Engineer: The starting design is a nanobody against a bacterial molybdopterin synthase sulfur carrier subunit.

Target: MQIRVKLMAALKEKSPERNVLSLPDGATIDDALAAMKVPGNFVHLVMINNQMERDRGRELAEDDELMVMPPVGAG

Starting nanobody: EVQLVESGGGVVQPGGSLRLSCAASGFTSPIIIMYWYRQAAGIERELIASILIFGSAWLVDSVKGRFTISRDNSENTMYLQMNSLRAEDTGLYYCTALSQEELVEFSDEFPYWGQGTLVTVSS

Here is the predicted structure of the unmutated complex.
Amino acid sequence: MQIRVKLMAALKEKSPERNVLSLPDGATIDDALAAMKVPGNFVHLVMINNQMERDRGRELAEDDELMVMPPVGAG
Amino acid sequence: EVQLVESGGGVVQPGGSLRLSCAASGFTSPIIIMYWYRQAAGIERELIASILIFGSAWLVDSVKGRFTISRDNSENTMYLQMNSLRAEDTGLYYCTALSQEELVEFSDEFPYWGQGTLVTVSS
Repeated sequence: MQIRVKLMAALKEKSPERNVLSLPDGATIDDALAAMKVPGNFVHLVMINNQMERDRGRELAEDDELMVMPPVGAG
Repeated sequence: EVQLVESGGGVVQPGGSLRLSCAASGFTSPIIIMYWYRQAAGIERELIASILIFGSAWLVDSVKGRFTISRDNSENTMYLQMNSLRAEDTGLYYCTALSQEELVEFSDEFPYWGQGTLVTVSS
């Protein structure tokens, strides 16, 4: 399956090509973070389809939009 | 209209304490993240602390162990307890916030800021 990603602030450099990430069916938010090499303790806020998501074990679906924001702001 | 109002600043001696408040109003959706920034003369605004709606907090290393951030969701108010204050903590302290609405199209630019509250640490 494929999802779209939006990595914010210092995480932008870890963005996949064209902001699209391919994952096995049944993959979770944590699986996506691991595939992009985003450390779990560096994640402050996660949004799926513009809704805040607290459960990083949630399964992703085809064409989900994942936004990730670190605790450290710009600058 | 969205408003952010900081208060609690003042003049204190090194080693002293202050408690800052940021009252938020006018947001039409839940405030997901609130932030404290500070700005010393001649320096860019720096992020010093943030807190999520669930109470999960982050503080920059230079204030860890001295500052504590908290929030009261029933009043949409955030607090910064500042202990063991140092001369380098002197500056104008600003708050900002992002609700669900602002997060949809957030581009690392905050649309709302308070006027700031001045903290002066001097002997």

How does it sit?

Analyst: Every structure and binding effect here is a computational prediction, not a measurement. Numbering runs sequentially along each chain, without an antibody scheme.

In the binder's CDR3 loop, L103 rests on target L45 and M47, while F106 covers target M8 and M69 and makes a backbone hydrogen bond to K6. Binder D108 forms a salt bridge with target K12, and Q100 and V104 meet target N50. CDR1's I32 lies against target L45 and M52, CDR2 spans target H44, M52, R54 and P71, and framework L47 touches target V72. This is our first template, meaning the best design so far.

Engineer: Does the L103M design hold onto the target as well as before?

Analyst: No, it is predicted to hold less well, so the template stays. Leucine packs against target L45 and M47. Methionine is also hydrophobic, but its longer, more flexible chain may fit less snugly. Its own contacts are uncertain.

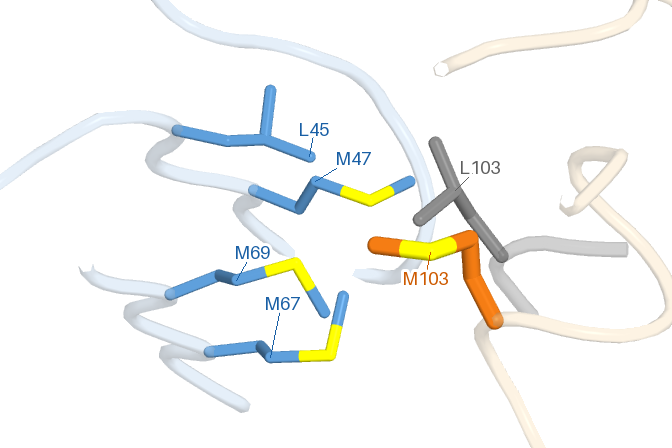
L103M beside target L45, M47, M67 and M69, with the old side chain gray, the new one orange and target residues blue. The close-ups each come from a single predicted structure, whose polar contacts are dashed; only those that persist from model to model count as bonds in the text.

Engineer: Is the design with F54D and Q100E a stronger binder than the template?

Analyst: No, it is computed to be about equivalent and isn't kept. In the template, F54 lies on target M52 and R54, and Q100 hydrogen-bonds to the backbone of target N50. The new design can't be placed reliably, and either change could mask the other.

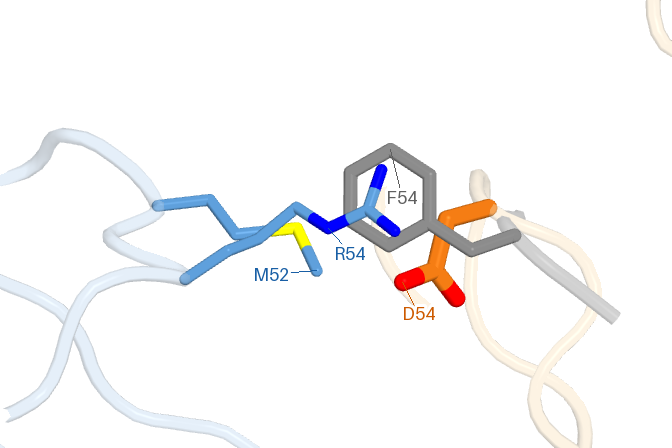
F54D with target M52 and R54.

Engineer: Would adopting Y35F and S50N improve our hit?

Analyst: No, that is a predicted setback, so neither stays. Binder Y35 only grazes target M69, as S50 does target H44 and P71. With the new binding arrangement uncertain, those faint contacts don't explain the loss.

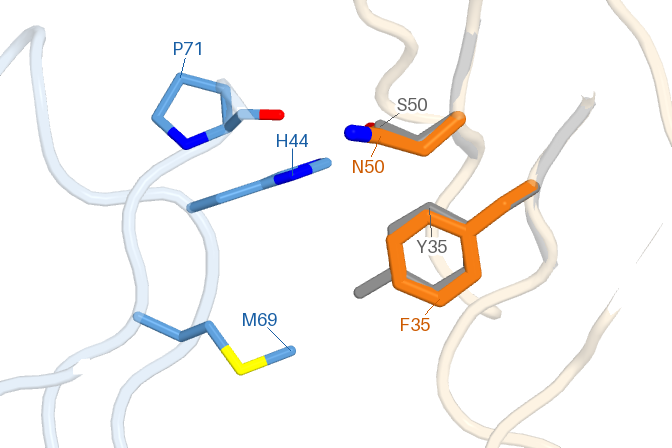
Y35F and S50N laid onto the template's pose, near target H44, M69 and P71.

Engineer: Is binding better after F54D alone, or not?

Analyst: Better, yes, by prediction, and this becomes the template. Aspartate still lies against target M52 and R54 and adds a salt bridge to the arginine, the likely source of the gain. Binder L52 also reaches target M52, and V104 gains a backbone hydrogen bond to target K6. Q100E apparently offset this benefit in the earlier pair.

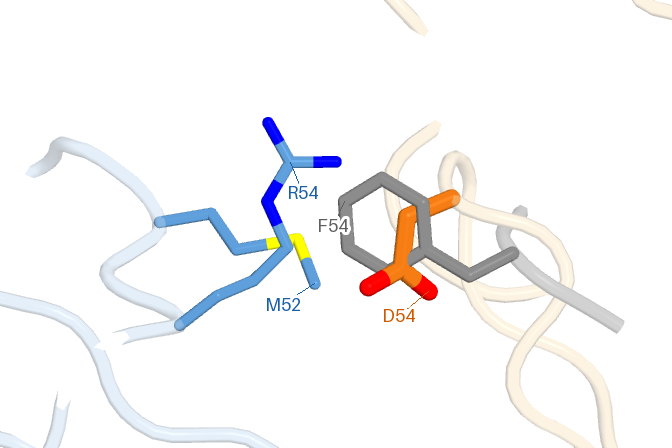
F54D beside target M52 and R54.

Engineer: Should W58K with L103D be avoided?

Analyst: Yes, predicted binding drops sharply, and the template stands. Its W58 rests on target P71, and its L103 on a hydrophobic patch. Burying charges there would probably be costly, but no dependable structure emerges, and the changes can't be judged separately.

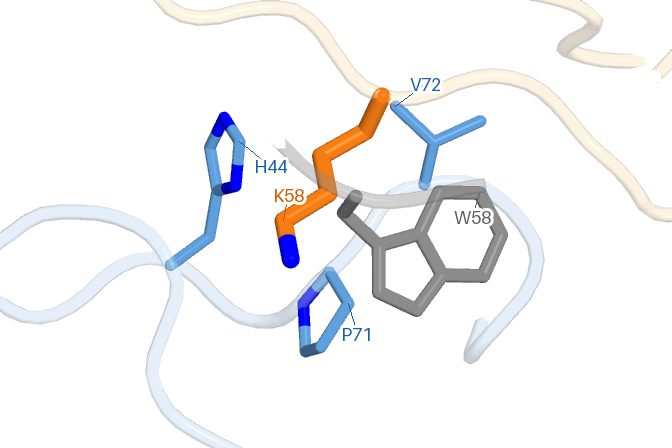
W58K near target H44, P71 and V72.

Engineer: Should I worry about what Q100T does to binding?

Analyst: No, it seems to leave predicted binding alone, and Q100 stays. The hydrogen bond to target N50's backbone goes, and the shorter threonine finds no lasting contact, so that bond may be worth little.

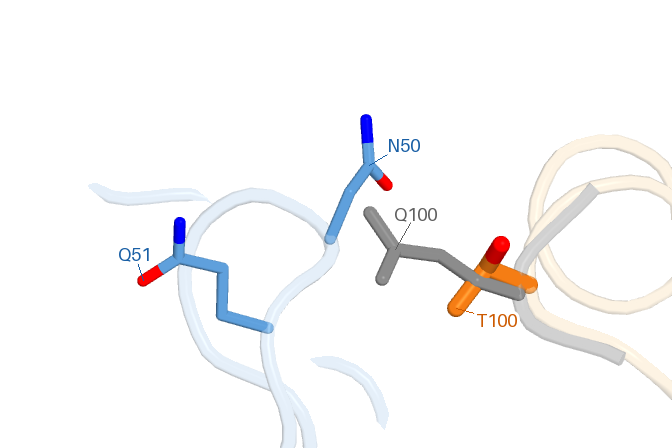
Q100T with target N50 and Q51.

Engineer: With E105W, does the nanobody hold on as well as before?

Analyst: Yes, just as well in the prediction, so the template is unchanged. Glutamate and tryptophan both merely brush target K6, which suggests that neither charge nor bulk matters much here.

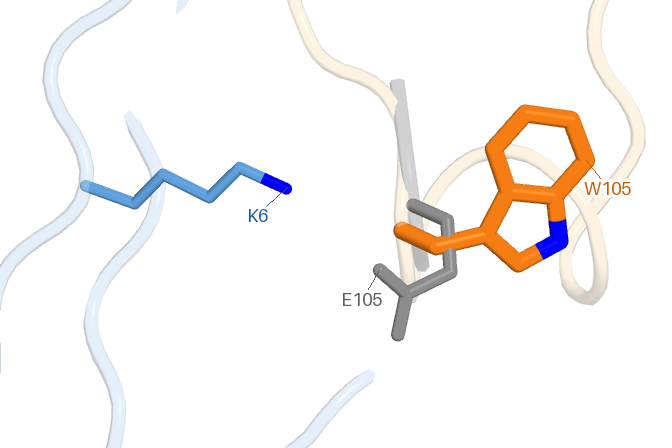
E105W beside target K6.

Engineer: Is the D108P design a stronger binder than the template?

Analyst: No, it is predicted to be weaker, so D108 remains. In the template, it pairs with target K12, hydrogen-bonds to the backbones of target A9 and G75, and packs against A9 and A74. Proline has neither the charge nor a backbone NH, so it probably can't sustain that network, though its placement is unresolved.

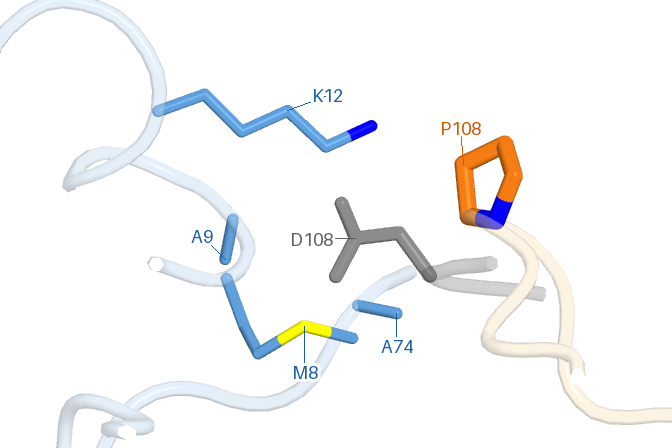
D108P among target M8, A9, K12 and A74.

Engineer: Would swapping the template for the V104R design improve our hit?

Analyst: Yes, it is a predicted improvement and the new template. Arginine packs against target N50 as valine does, while the backbone hydrogen bond to target K6 disappears. A long polar side chain may suit this spot, but the contacts don't explain the gain.

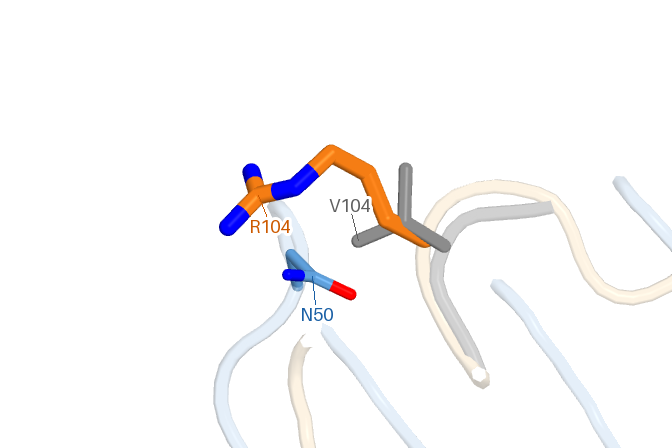
V104R with target N50.

Engineer: Is binding better after P30R and F110P?

Analyst: No, it is computed to be worse, and both are dropped. Binder position 30 goes from no lasting contact to skimming target Q51. F110 packs against target G73 and A74, which proline fails to do. Binder F106 also loses target M69, and D108 its hydrogen bond to target A9. Proline may disturb CDR3, though its effect isn't isolated.

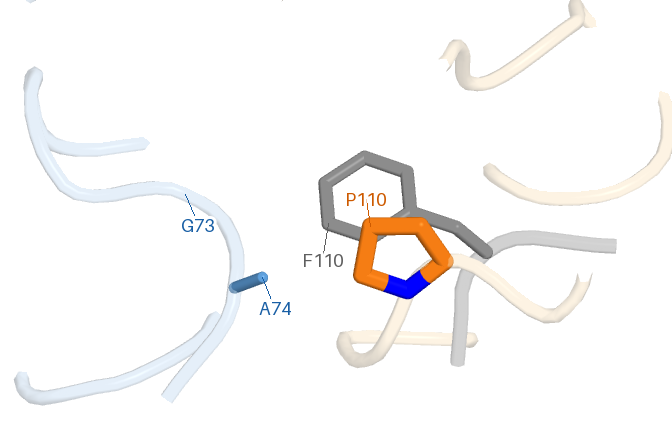
F110P near target G73 and A74.

Engineer: Should S56D be avoided?

Analyst: Not necessarily; it is predicted to be neutral, and serine stays. Either residue makes only glancing contact with target H44, and the added charge gains no salt bridge.

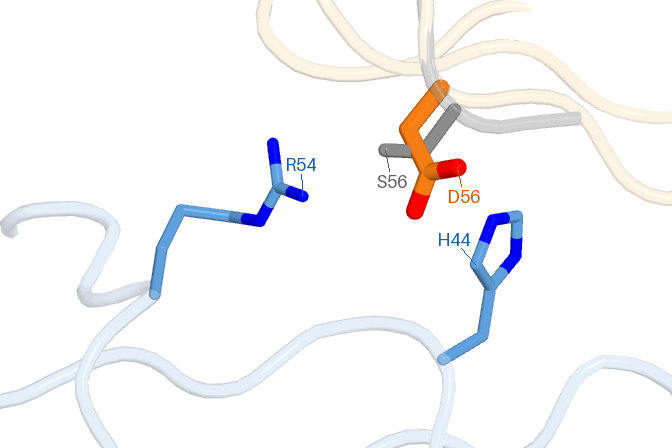
S56D with target H44 and R54.

Engineer: Is S107T any cause for concern?

Analyst: No, modelled binding is about the same, so the template stands. Serine and threonine both sit at the fringe of target M8 and K12, where an extra methyl group apparently adds little.

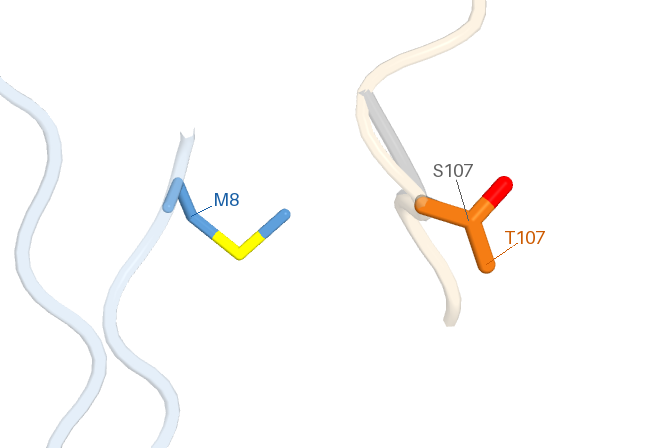
S107T beside target M8.

Engineer: Does the L103F design keep the template's grip?

Analyst: No, its predicted hold is far weaker, and leucine stays. L103 nestles against target L45 and M67 in this template. The phenylalanine design has no reliable placement, but since methionine also loses ground, this patch probably selects for shape as well as hydrophobicity.

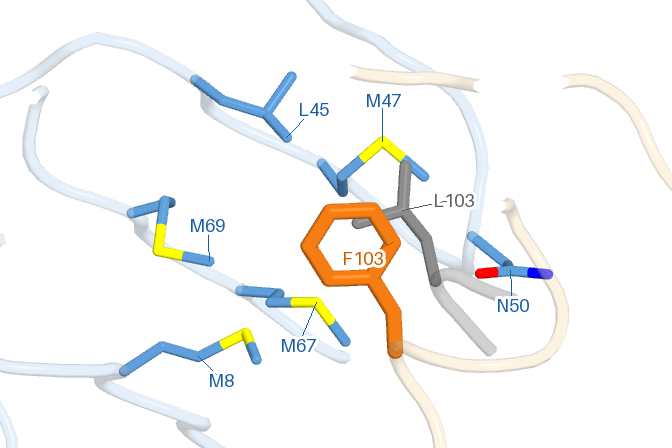
L103F among target M8, L45, M47, N50, M67 and M69.

Engineer: Do I32L and Q100E together make a stronger binder?

Analyst: No, a much weaker one by prediction, so neither is kept. In the template, I32 packs against target L45, and Q100 hydrogen-bonds with target N50. Altered branching or the new charge could be responsible; the new structure is too uncertain to say.

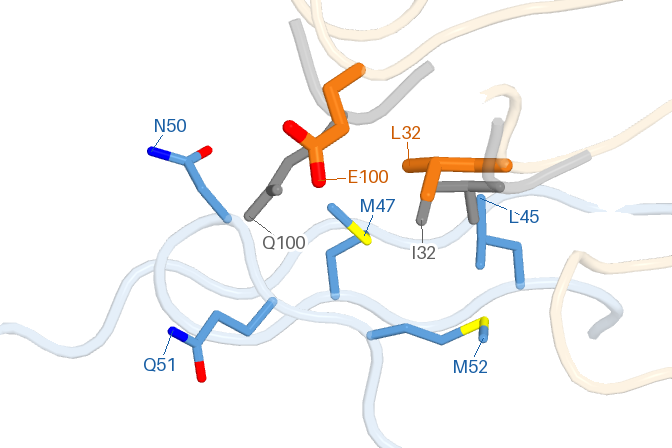
I32L and Q100E with target L45, M47, N50, Q51 and M52.

Engineer: Would taking W58S with Q100E improve our hit?

Analyst: Yes, an improvement is predicted, and both enter the template. Serine keeps tryptophan's contact with target P71 and adds a hydrogen bond to target V72's backbone. Binder S56 now hydrogen-bonds to target H44 and V60 reaches target V72, although D108 leaves target A74. E100 retains the backbone bond to target N50 but loses glutamine's side-chain bond. A smaller residue at 58 may let CDR2 settle closer, but the result belongs to the pair.

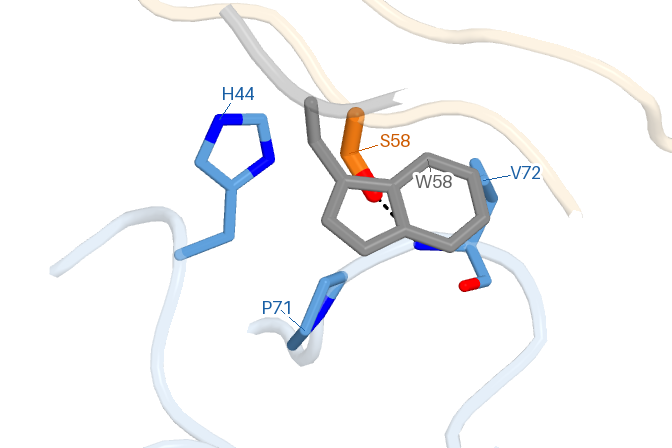
W58S near target H44, P71 and V72.

Engineer: Is binding better after E100R and E105F, or not?

Analyst: Better, yes, in the prediction, and this becomes the template. Position 100 keeps its backbone hydrogen bond to target N50, and 105 still only brushes target K6, so the contacts offer no explanation. Removing negative charge from CDR3 might help, but neither change can take the credit alone.

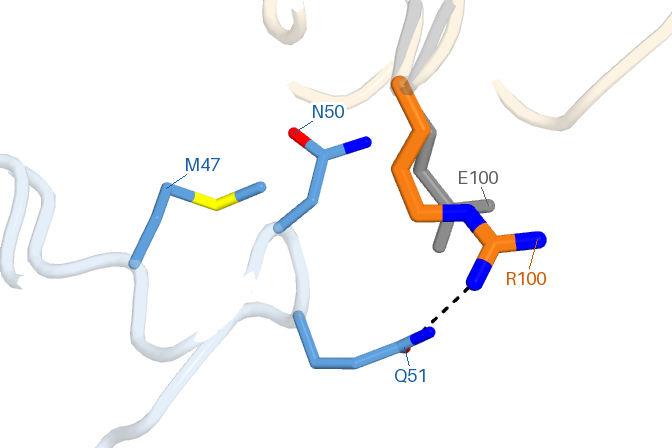
E100R with target M47, N50 and Q51.

Engineer: Should A57V with F106H be avoided?

Analyst: Yes, computed binding falls steeply, so the template holds. Position 57 grazes target H44 either way. H106 keeps the backbone bond to target K6 but loses phenylalanine's packing against target M8, M67 and M69. Binder S56 loses its bonds to target H44, and L103 leaves target L45, while D54 gains target M52 and S58 gains target H44. The more polar histidine probably suits the methionines poorly, though A57V may contribute.

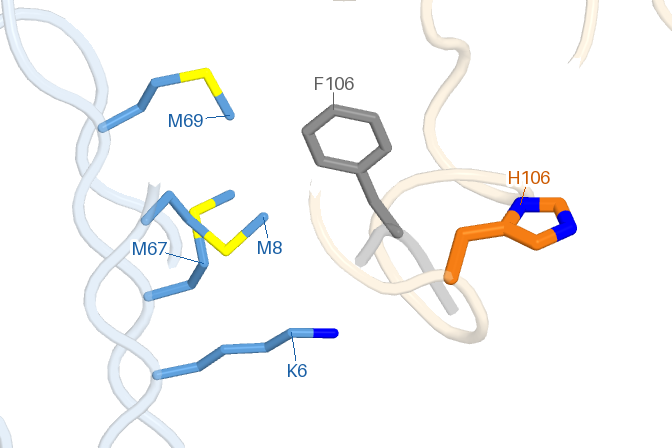
F106H among target K6, M8, M67 and M69.

Engineer: Should I worry about I32L with S58T?

Analyst: Yes, binding is predicted to worsen greatly, and neither is kept. Residue 32 shifts from target L45 to M47, and binder I53 picks up target M52. Threonine at 58 retains target P71 and the hydrogen bond to target V72, but no longer packs against that valine. Both designs containing I32L fare badly, which casts suspicion on it without isolating it.

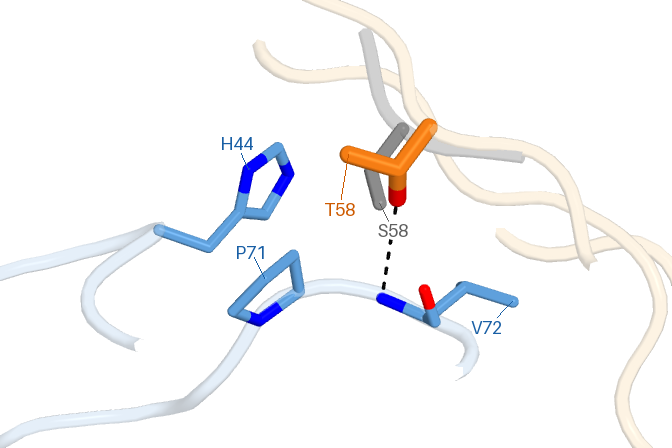
S58T beside target H44, P71 and V72.

Engineer: Which design comes out best overall?

Analyst: The one carrying F54D, W58S, Q100R, V104R and E105F relative to the start. Its predicted binding is far better, and its interface is modelled with confidence.

Its sequence: EVQLVESGGGVVQPGGSLRLSCAASGFTSPIIIMYWYRQAAGIERELIASILIDGSASLVDSVKGRFTISRDNSENTMYLQMNSLRAEDTGLYYCTALSREELRFFSDEFPYWGQGTLVTVSS

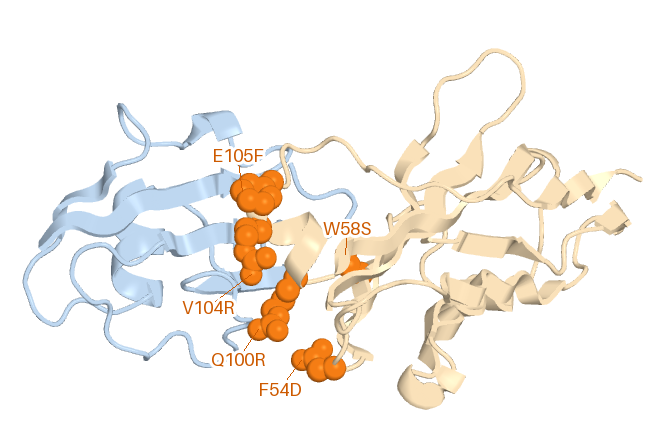
The whole final complex, with the target pale blue, the binder pale orange and side chains that differ from the start as orange spheres.

Engineer: What does this target want from a binder?

Analyst: The predictions favor well-fitted hydrophobic side chains on the target's methionine-rich face: leucine at binder 103 against L45, M47, M67 and M69, phenylalanine at 106 against M8, M67 and M69, and probably isoleucine at 32 against L45. Binder L52 extends that packing, while L47 and V60 cover target V72.

Around this core, they favor aspartates at binder 54 and 108, paired with target R54 and K12, and arginine at 104 against target N50. Serine at 58, bonded to target V72's backbone, is favored too, as are R100 and F105, though each arrives as part of a pair. Binder 56, 105 and 107 tolerate the single changes tried while only lightly touching the target.

They argue against reshaping L103 or putting proline at 108. On the less certain evidence of paired changes, they also discourage charge at 103, histidine at 106, proline at 110 and leucine at 32. In the hydrophobic core, even a conservative change can cost predicted binding.